The target was a bifunctional nuclease family protein from Actinomyces, possibly a single domain of it. Its binding site combined strands and adjoining loops with a stretch of helices, and the starting design was a helical minibinder of 86 residues.

Target sequence: MRPMRIVGVRSTATDDGLVAVLLEEGGPGMIAVPVTAREGLALSGMAQGMPPSWLDLLHRCLTAVRAQVIGGLVEVGPDGELLASLELTAGDGQAPLVHCTPGEAIVFASQTELGIRVSDRLLAQQGVDLGEPSVHETVARMRDQLQGARVDDFLP

Starting design: SKKIIIKFFFKQLKKLIKKVKEGESKKSIKKDAAILLRLLKETGVSKEILMDAAVLILTLLNNGPEKVNLKKIKKLKKKAKEEVKK

Predicted structure:
Amino acid sequence: MRPMRIVGVRSTATDDGLVAVLLEEGGPGMIAVPVTAREGLALSGMAQGMPPSWLDLLHRCLTAVRAQVIGGLVEVGPDGELLASLELTAGDGQAPLVHCTPGEAIVFASQTELGIRVSDRLLAQQGVDLGEPSVHETVARMRDQLQGARVDDFLP
Amino acid sequence: SKKIIIKFFFKQLKKLIKKVKEGESKKSIKKDAAILLRLLKETGVSKEILMDAAVLILTLLNNGPEKVNLKKIKKLKKKAKEEVKK
Repeated sequence: MRPMRIVGVRSTATDDGLVAVLLEEGGPGMIAVPVTAREGLALSGMAQGMPPSWLDLLHRCLTAVRAQVIGGLVEVGPDGELLASLELTAGDGQAPLVHCTPGEAIVFASQTELGIRVSDRLLAQQGVDLGEPSVHETVARMRDQLQGARVDDFLP
Repeated sequence: SKKIIIKFFFKQLKKLIKKVKEGESKKSIKKDAAILLRLLKETGVSKEILMDAAVLILTLLNNGPEKVNLKKIKKLKKKAKEEVKK
């Protein structure tokens, strides 16, 4: 499982929905996770310091039973569908998982102890790895070539 | 130098879209996508430009070229060019 940080919410490339853009903490992985309109609104509000009111209610309910959300997981199923869970601590010391949507996991877990984490398989299947050694070497070579180039070298 | 790299990025993005339409392997396409996003990140564009580019490229990889809006590409190109002029 790889820790991720939300870096923003964007409209999809066709303007028919929303995605949360996640960046791997300390690493090169990047993915976009589809979210619902309500989830995107919640994430935008949280970025402005205005979390949804139901999040506070959930936290109060969990506290009343001596539990808390400590993290969220996003994984990929056999057909490429996204699967998500919340990681809890219970009052009896158990750490149950609660199934949820990917957007719910991102909203509930982004500011928790463990944060948002994604599976290696999800990142390998649907993400990009900007730090792969061959990618790094290729980009360095391209930048060296482009720094020495004139604009005319790239005109057709 | 930033201006040249930005022009190169969008030229290569068009080539990447063509490769996807022509059915090149997902492994090859993912590597090319990673190269382009890393190049853009190292150019020092704003987080906003990088995120918009990432959405376009990740959508291309995972959902196909029909899910990529040409208007969004043109808007991103304009924003990137305006950013390097300042």

All structures here were computer models of the two proteins together, and all outcomes were predicted rather than measured.

At the start, the binder's first and second helices lay against the target's helical stretch around V135, V139, M142 and L146. Its third helix crossed the strands bearing target R10, V19 and M30, while the following loop and fourth helix reached target A13 and D15. Each change below was made to the binder and compared with the running best, initially the starting design.

The first round, M51→A, left predicted binding about the same. In the third helix, methionine had lain across target V7, G8 and R10, whereas alanine touched R10 and V21. Binder E48 gained a salt bridge to target R10, while binder K47 lost its hydrogen bond to target V7. Gains and losses may have offset each other, and the change was not kept.

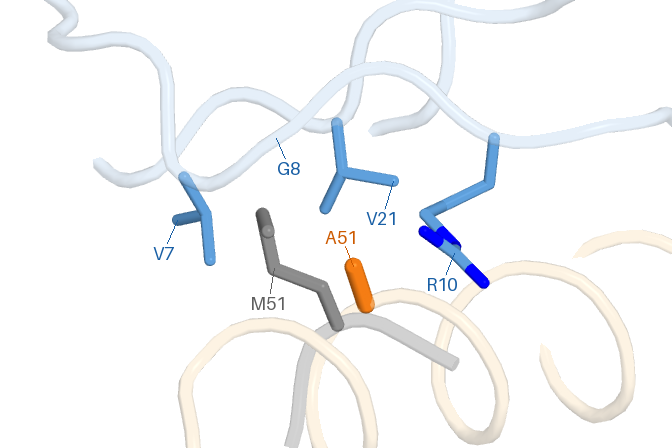
M51→A near target V7, G8, R10 and V21, with the old side chain in gray, the new one in orange and target residues in blue. These views use one predicted model apiece and draw its polar contacts as dashes; a bond that most other predictions lack is treated as absent in the text.

Next, V55→I ranked lower and was dropped. Valine, one turn further along that helix, had rested against target R10, T12 and V19. Isoleucine kept those neighbors and also reached V21. Extra nonpolar contact often helps, but here the added carbon may have crowded the helix against the strands.

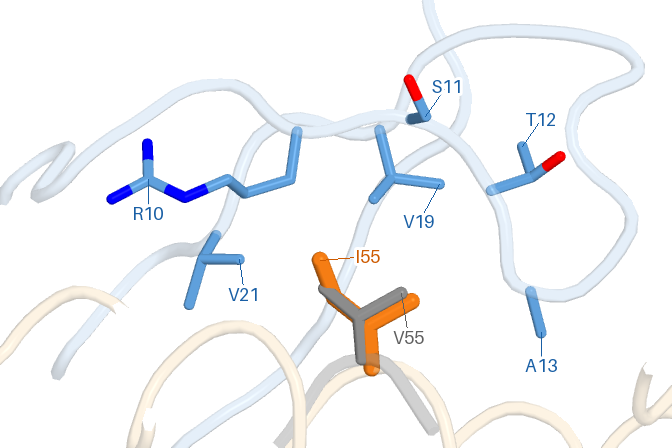
V55→I among target R10, T12, V19 and V21.

I35→T/K47→D made little difference to the ranking and was set aside. In the second helix, the smaller, more polar threonine still met target T138 and M142 but gave up V135 and V139. Aspartate at the start of the third helix lost the lysine's hold on target V7, including the backbone hydrogen bond. Those contacts seemed dispensable, although a new one between binder K31 and target S134 may have compensated.

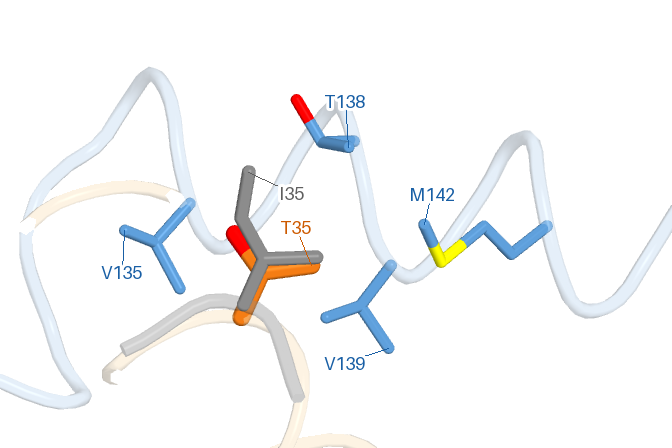
I35→T beside target V135, T138, V139 and M142.

K27→E was computed to be neutral and was not retained. Neither side chain at this second-helix position made lasting contact with the target, which probably explained why reversing the charge mattered so little.

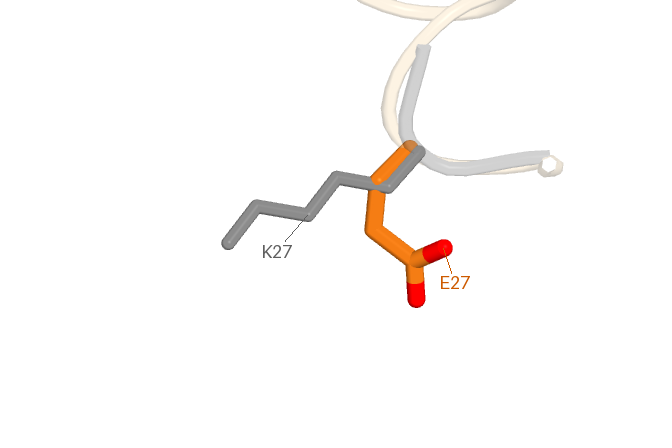
K27→E, with no target residue near enough to draw.

With N69→Y, predicted binding was weaker, so the starting design remained the running best. The asparagine, in the loop after the third helix, had formed a backbone-to-backbone hydrogen bond with target A13. Tyrosine found no stable partner, and binder V55, L56 and T59 lost contacts with target T12 or A13. A side chain can influence a backbone bond by shaping its loop, and the bulky ring may have shifted this one out of register.

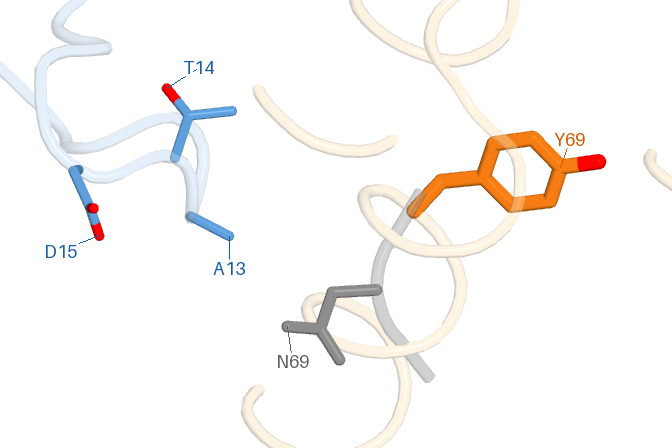
N69→Y next to target A13, T14 and D15.

The ranking held roughly level for K47→E, which was not adopted. Glutamate only grazed target V7 and R10, where lysine had leaned on V7 and hydrogen-bonded to its backbone. As in the aspartate variant, that bond appeared to contribute little.

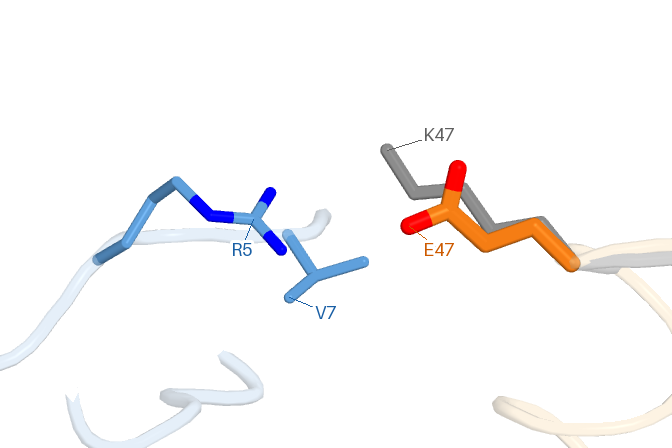
K47→E near target R5 and V7.

V55→A was predicted to boost binding and became the running best. Alanine touched only target R10, giving up the valine's contacts with T12 and V19, and a few contacts elsewhere also disappeared. The contacts alone did not explain the gain. Read alongside the isoleucine result, it suggested that space was tight here and that a small side chain let the helix sit more comfortably on the strands.

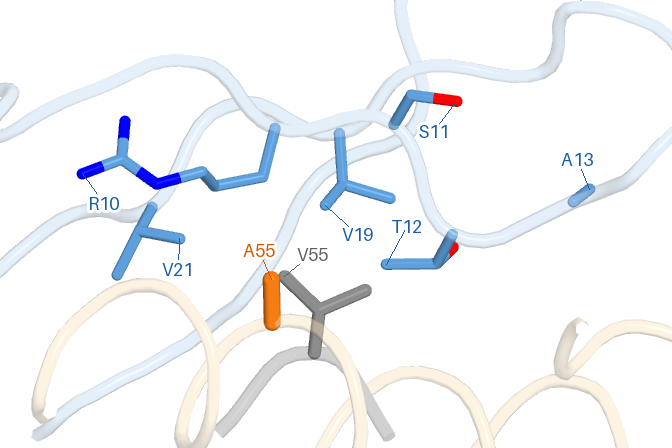
V55→A facing target R10, T12, V19 and V21.

The following round, L58→Q/K72→Y, ranked far lower and was discarded. Leucine in the third helix had nestled against target M30, I31, A32 and V128. Glutamine hydrogen-bonded to the M30 backbone and still touched I31 and A32, but lost V128. In the fourth helix, tyrosine spread over target R10, S11 and T12, where lysine had met only S11. Burying a polar amide in a nonpolar patch was a plausible cost, but the tyrosine could also have been responsible.

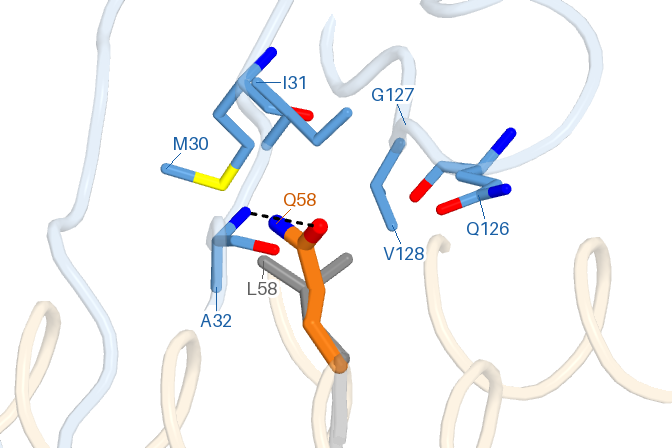
L58→Q against target M30, I31, A32 and V128.

I6→F had no appreciable effect on predicted binding and was left out. This first-helix position did not engage the target with either isoleucine or phenylalanine, so the aromatic ring added nothing directly to the interface.

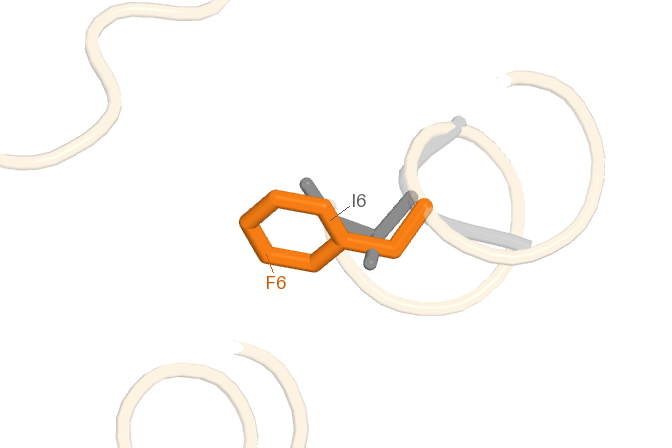
I6→F, with no target residue within drawing range.

I5→V/A55→I was computed to be strongly unfavorable and was rejected. The shorter valine in the first helix merely brushed target L146, on which isoleucine had rested. At binder position 55, isoleucine again reached target T12, V19 and V21 as well as R10, while binder L58 lost touch with target M30. The round did not separate the two changes, but the earlier results at position 55 made crowding there the likelier cause.

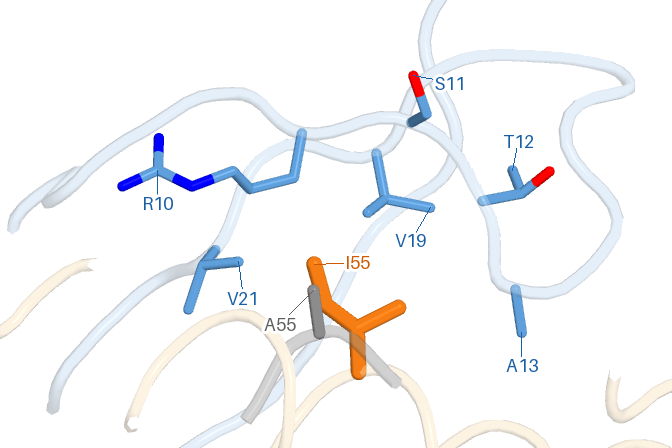
A55→I amid target R10, T12, V19 and V21.

For I4→M/L58→F, predicted binding stayed much the same, and neither change was carried forward. Methionine in the first helix traded target L146 and V151 for R150. Phenylalanine kept all the leucine's partners and added target G127, although binder N62 lost its hydrogen bond to target Q126. The patch around target M30 seemed able to accept a larger nonpolar group, with no net benefit in this pairing.

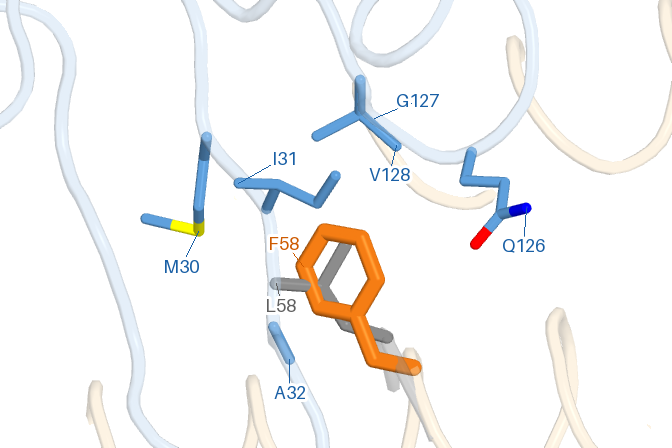
L58→F beside target M30, I31, A32, G127 and V128.

E48→D ranked higher and joined A55 in the running best. Both acids, early in the third helix, formed a salt bridge with target R10, and binder I35 regained contact with target V139. Aspartate is shorter and less flexible than glutamate, so it may have held the arginine in better geometry or at less cost in lost motion, though the contacts did not establish this.

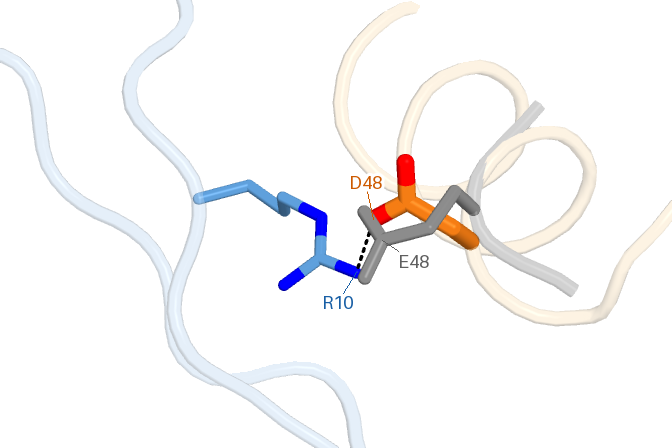
E48→D next to target R10.

Predicted binding was stronger with I6→F/M51→A, and both changes were kept. Phenylalanine again stayed clear of the target, while alanine met target V7 and R10 in place of the methionine's V7 and V21. Binder K41 now reached target L23, binder L50 met target M30, and binder T43 hydrogen-bonded to target R143, though contacts with target T12 and L130 were lost.

Each change had been neutral alone in an earlier design, so neither could take sole credit. One reading was that, with A55 and D48 in place, trimming position 51 let the third helix settle differently on the strands.

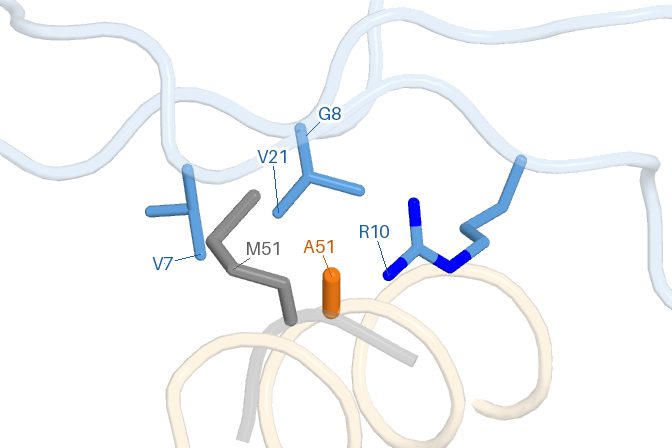
M51→A close to target V7, G8, R10 and V21.

I5→E ranked about level with the running best and was not taken up. The isoleucine by now only skimmed target L146, and glutamate instead formed a salt bridge with target R143, while binder K41 lost target L23. An exposed ion pair often gains little over its members' interactions with water, which may have been the case here.

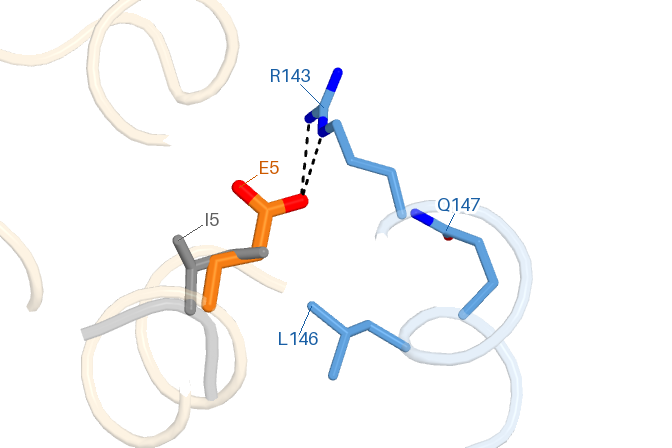
I5→E near target R143, L146 and Q147.

K30→L was predicted to diminish binding sharply and was dropped. From the second helix, lysine had hydrogen-bonded to the backbone of target A124 and G127, at the end of a target helix where free carbonyl oxygens suit a positive amine. Leucine could make no such bonds and had only glancing contact with target G127 and V128. New contacts from binder A34 and L37 to target L130 apparently could not replace that polar anchor.

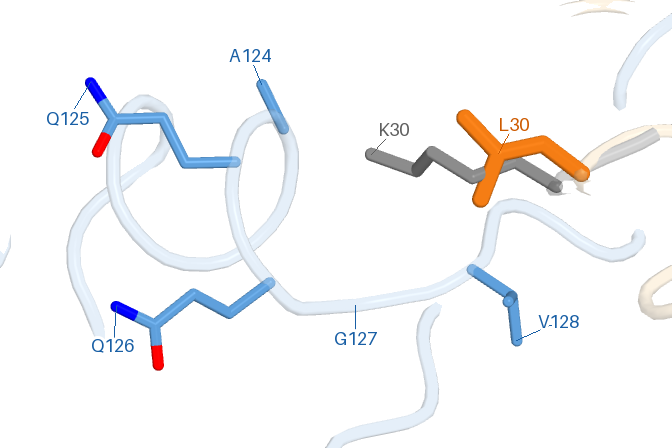
K30→L by target A124, Q125, Q126, G127 and V128.

K31→H produced no clear shift in predicted binding and was not kept. Lysine at this second-helix position had hovered near target E132, S134 and V135, whereas histidine hydrogen-bonded to S134. A bond at the rim of the interface, in competition with water, was probably worth little.

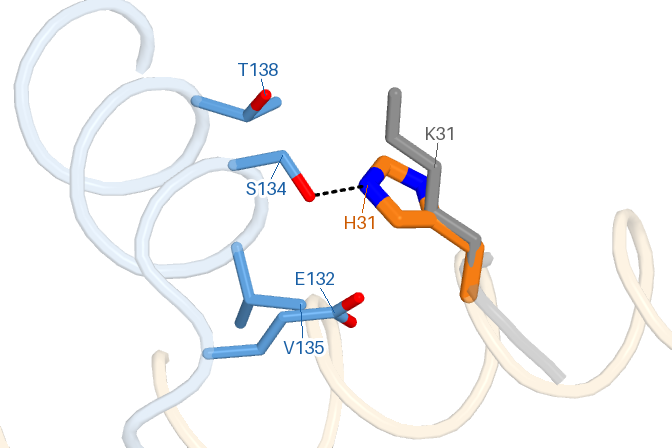
K31→H alongside target E132, S134, V135 and T138.

The best design overall carried I6→F/E48→D/M51→A/V55→A. It ranked far higher than the starting design, and its interface was modeled with confidence.

Final design: SKKIIFKFFFKQLKKLIKKVKEGESKKSIKKDAAILLRLLKETGVSKDILADAAALILTLLNNGPEKVNLKKIKKLKKKAKEEVKK

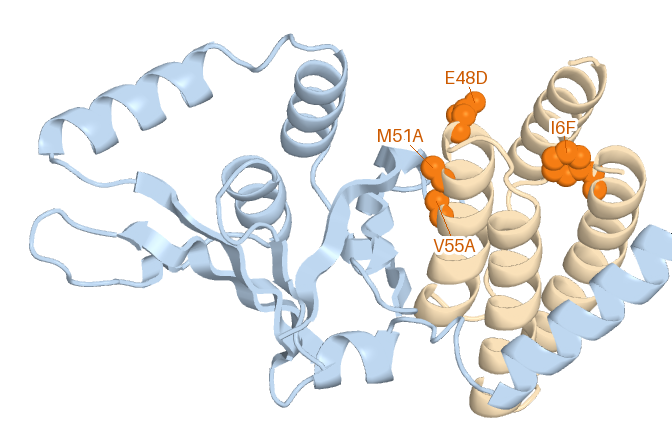
The whole final complex, with the target in pale blue, the binder in pale orange and the side chains that differed from the start as orange spheres.

Taken together, the predictions favored a third helix with small side chains facing the target's strands. Alanine was preferred at binder position 55 and, in combination with F6, at 51. Target R10 was met by acidic binder residues D48 and D52, with aspartate preferred over glutamate at 48. Position 58 appeared to want a large nonpolar side chain against target M30, I31, A32 and V128, though it was only varied alongside other changes. The predictions also favored keeping binder K30 for the backbone of target A124 and G127, and binder N69 for the loop at target A13.

On the target's helices, binder I4, F8, I35 and L39 supplied nonpolar cover, while binder R38 bonded to target L130 and H136 and binder E42 paired with target R143. Of these, F8, R38, L39 and E42 were never varied, so their importance remained untested. The choices to avoid, by these predictions, were extra bulk at 55, tyrosine at 69, a nonpolar replacement for K30, and glutamine at 58 together with tyrosine at 72. Charge reversals at 27 and 47 and new polar contacts from 5 and 31 brought no computed gain.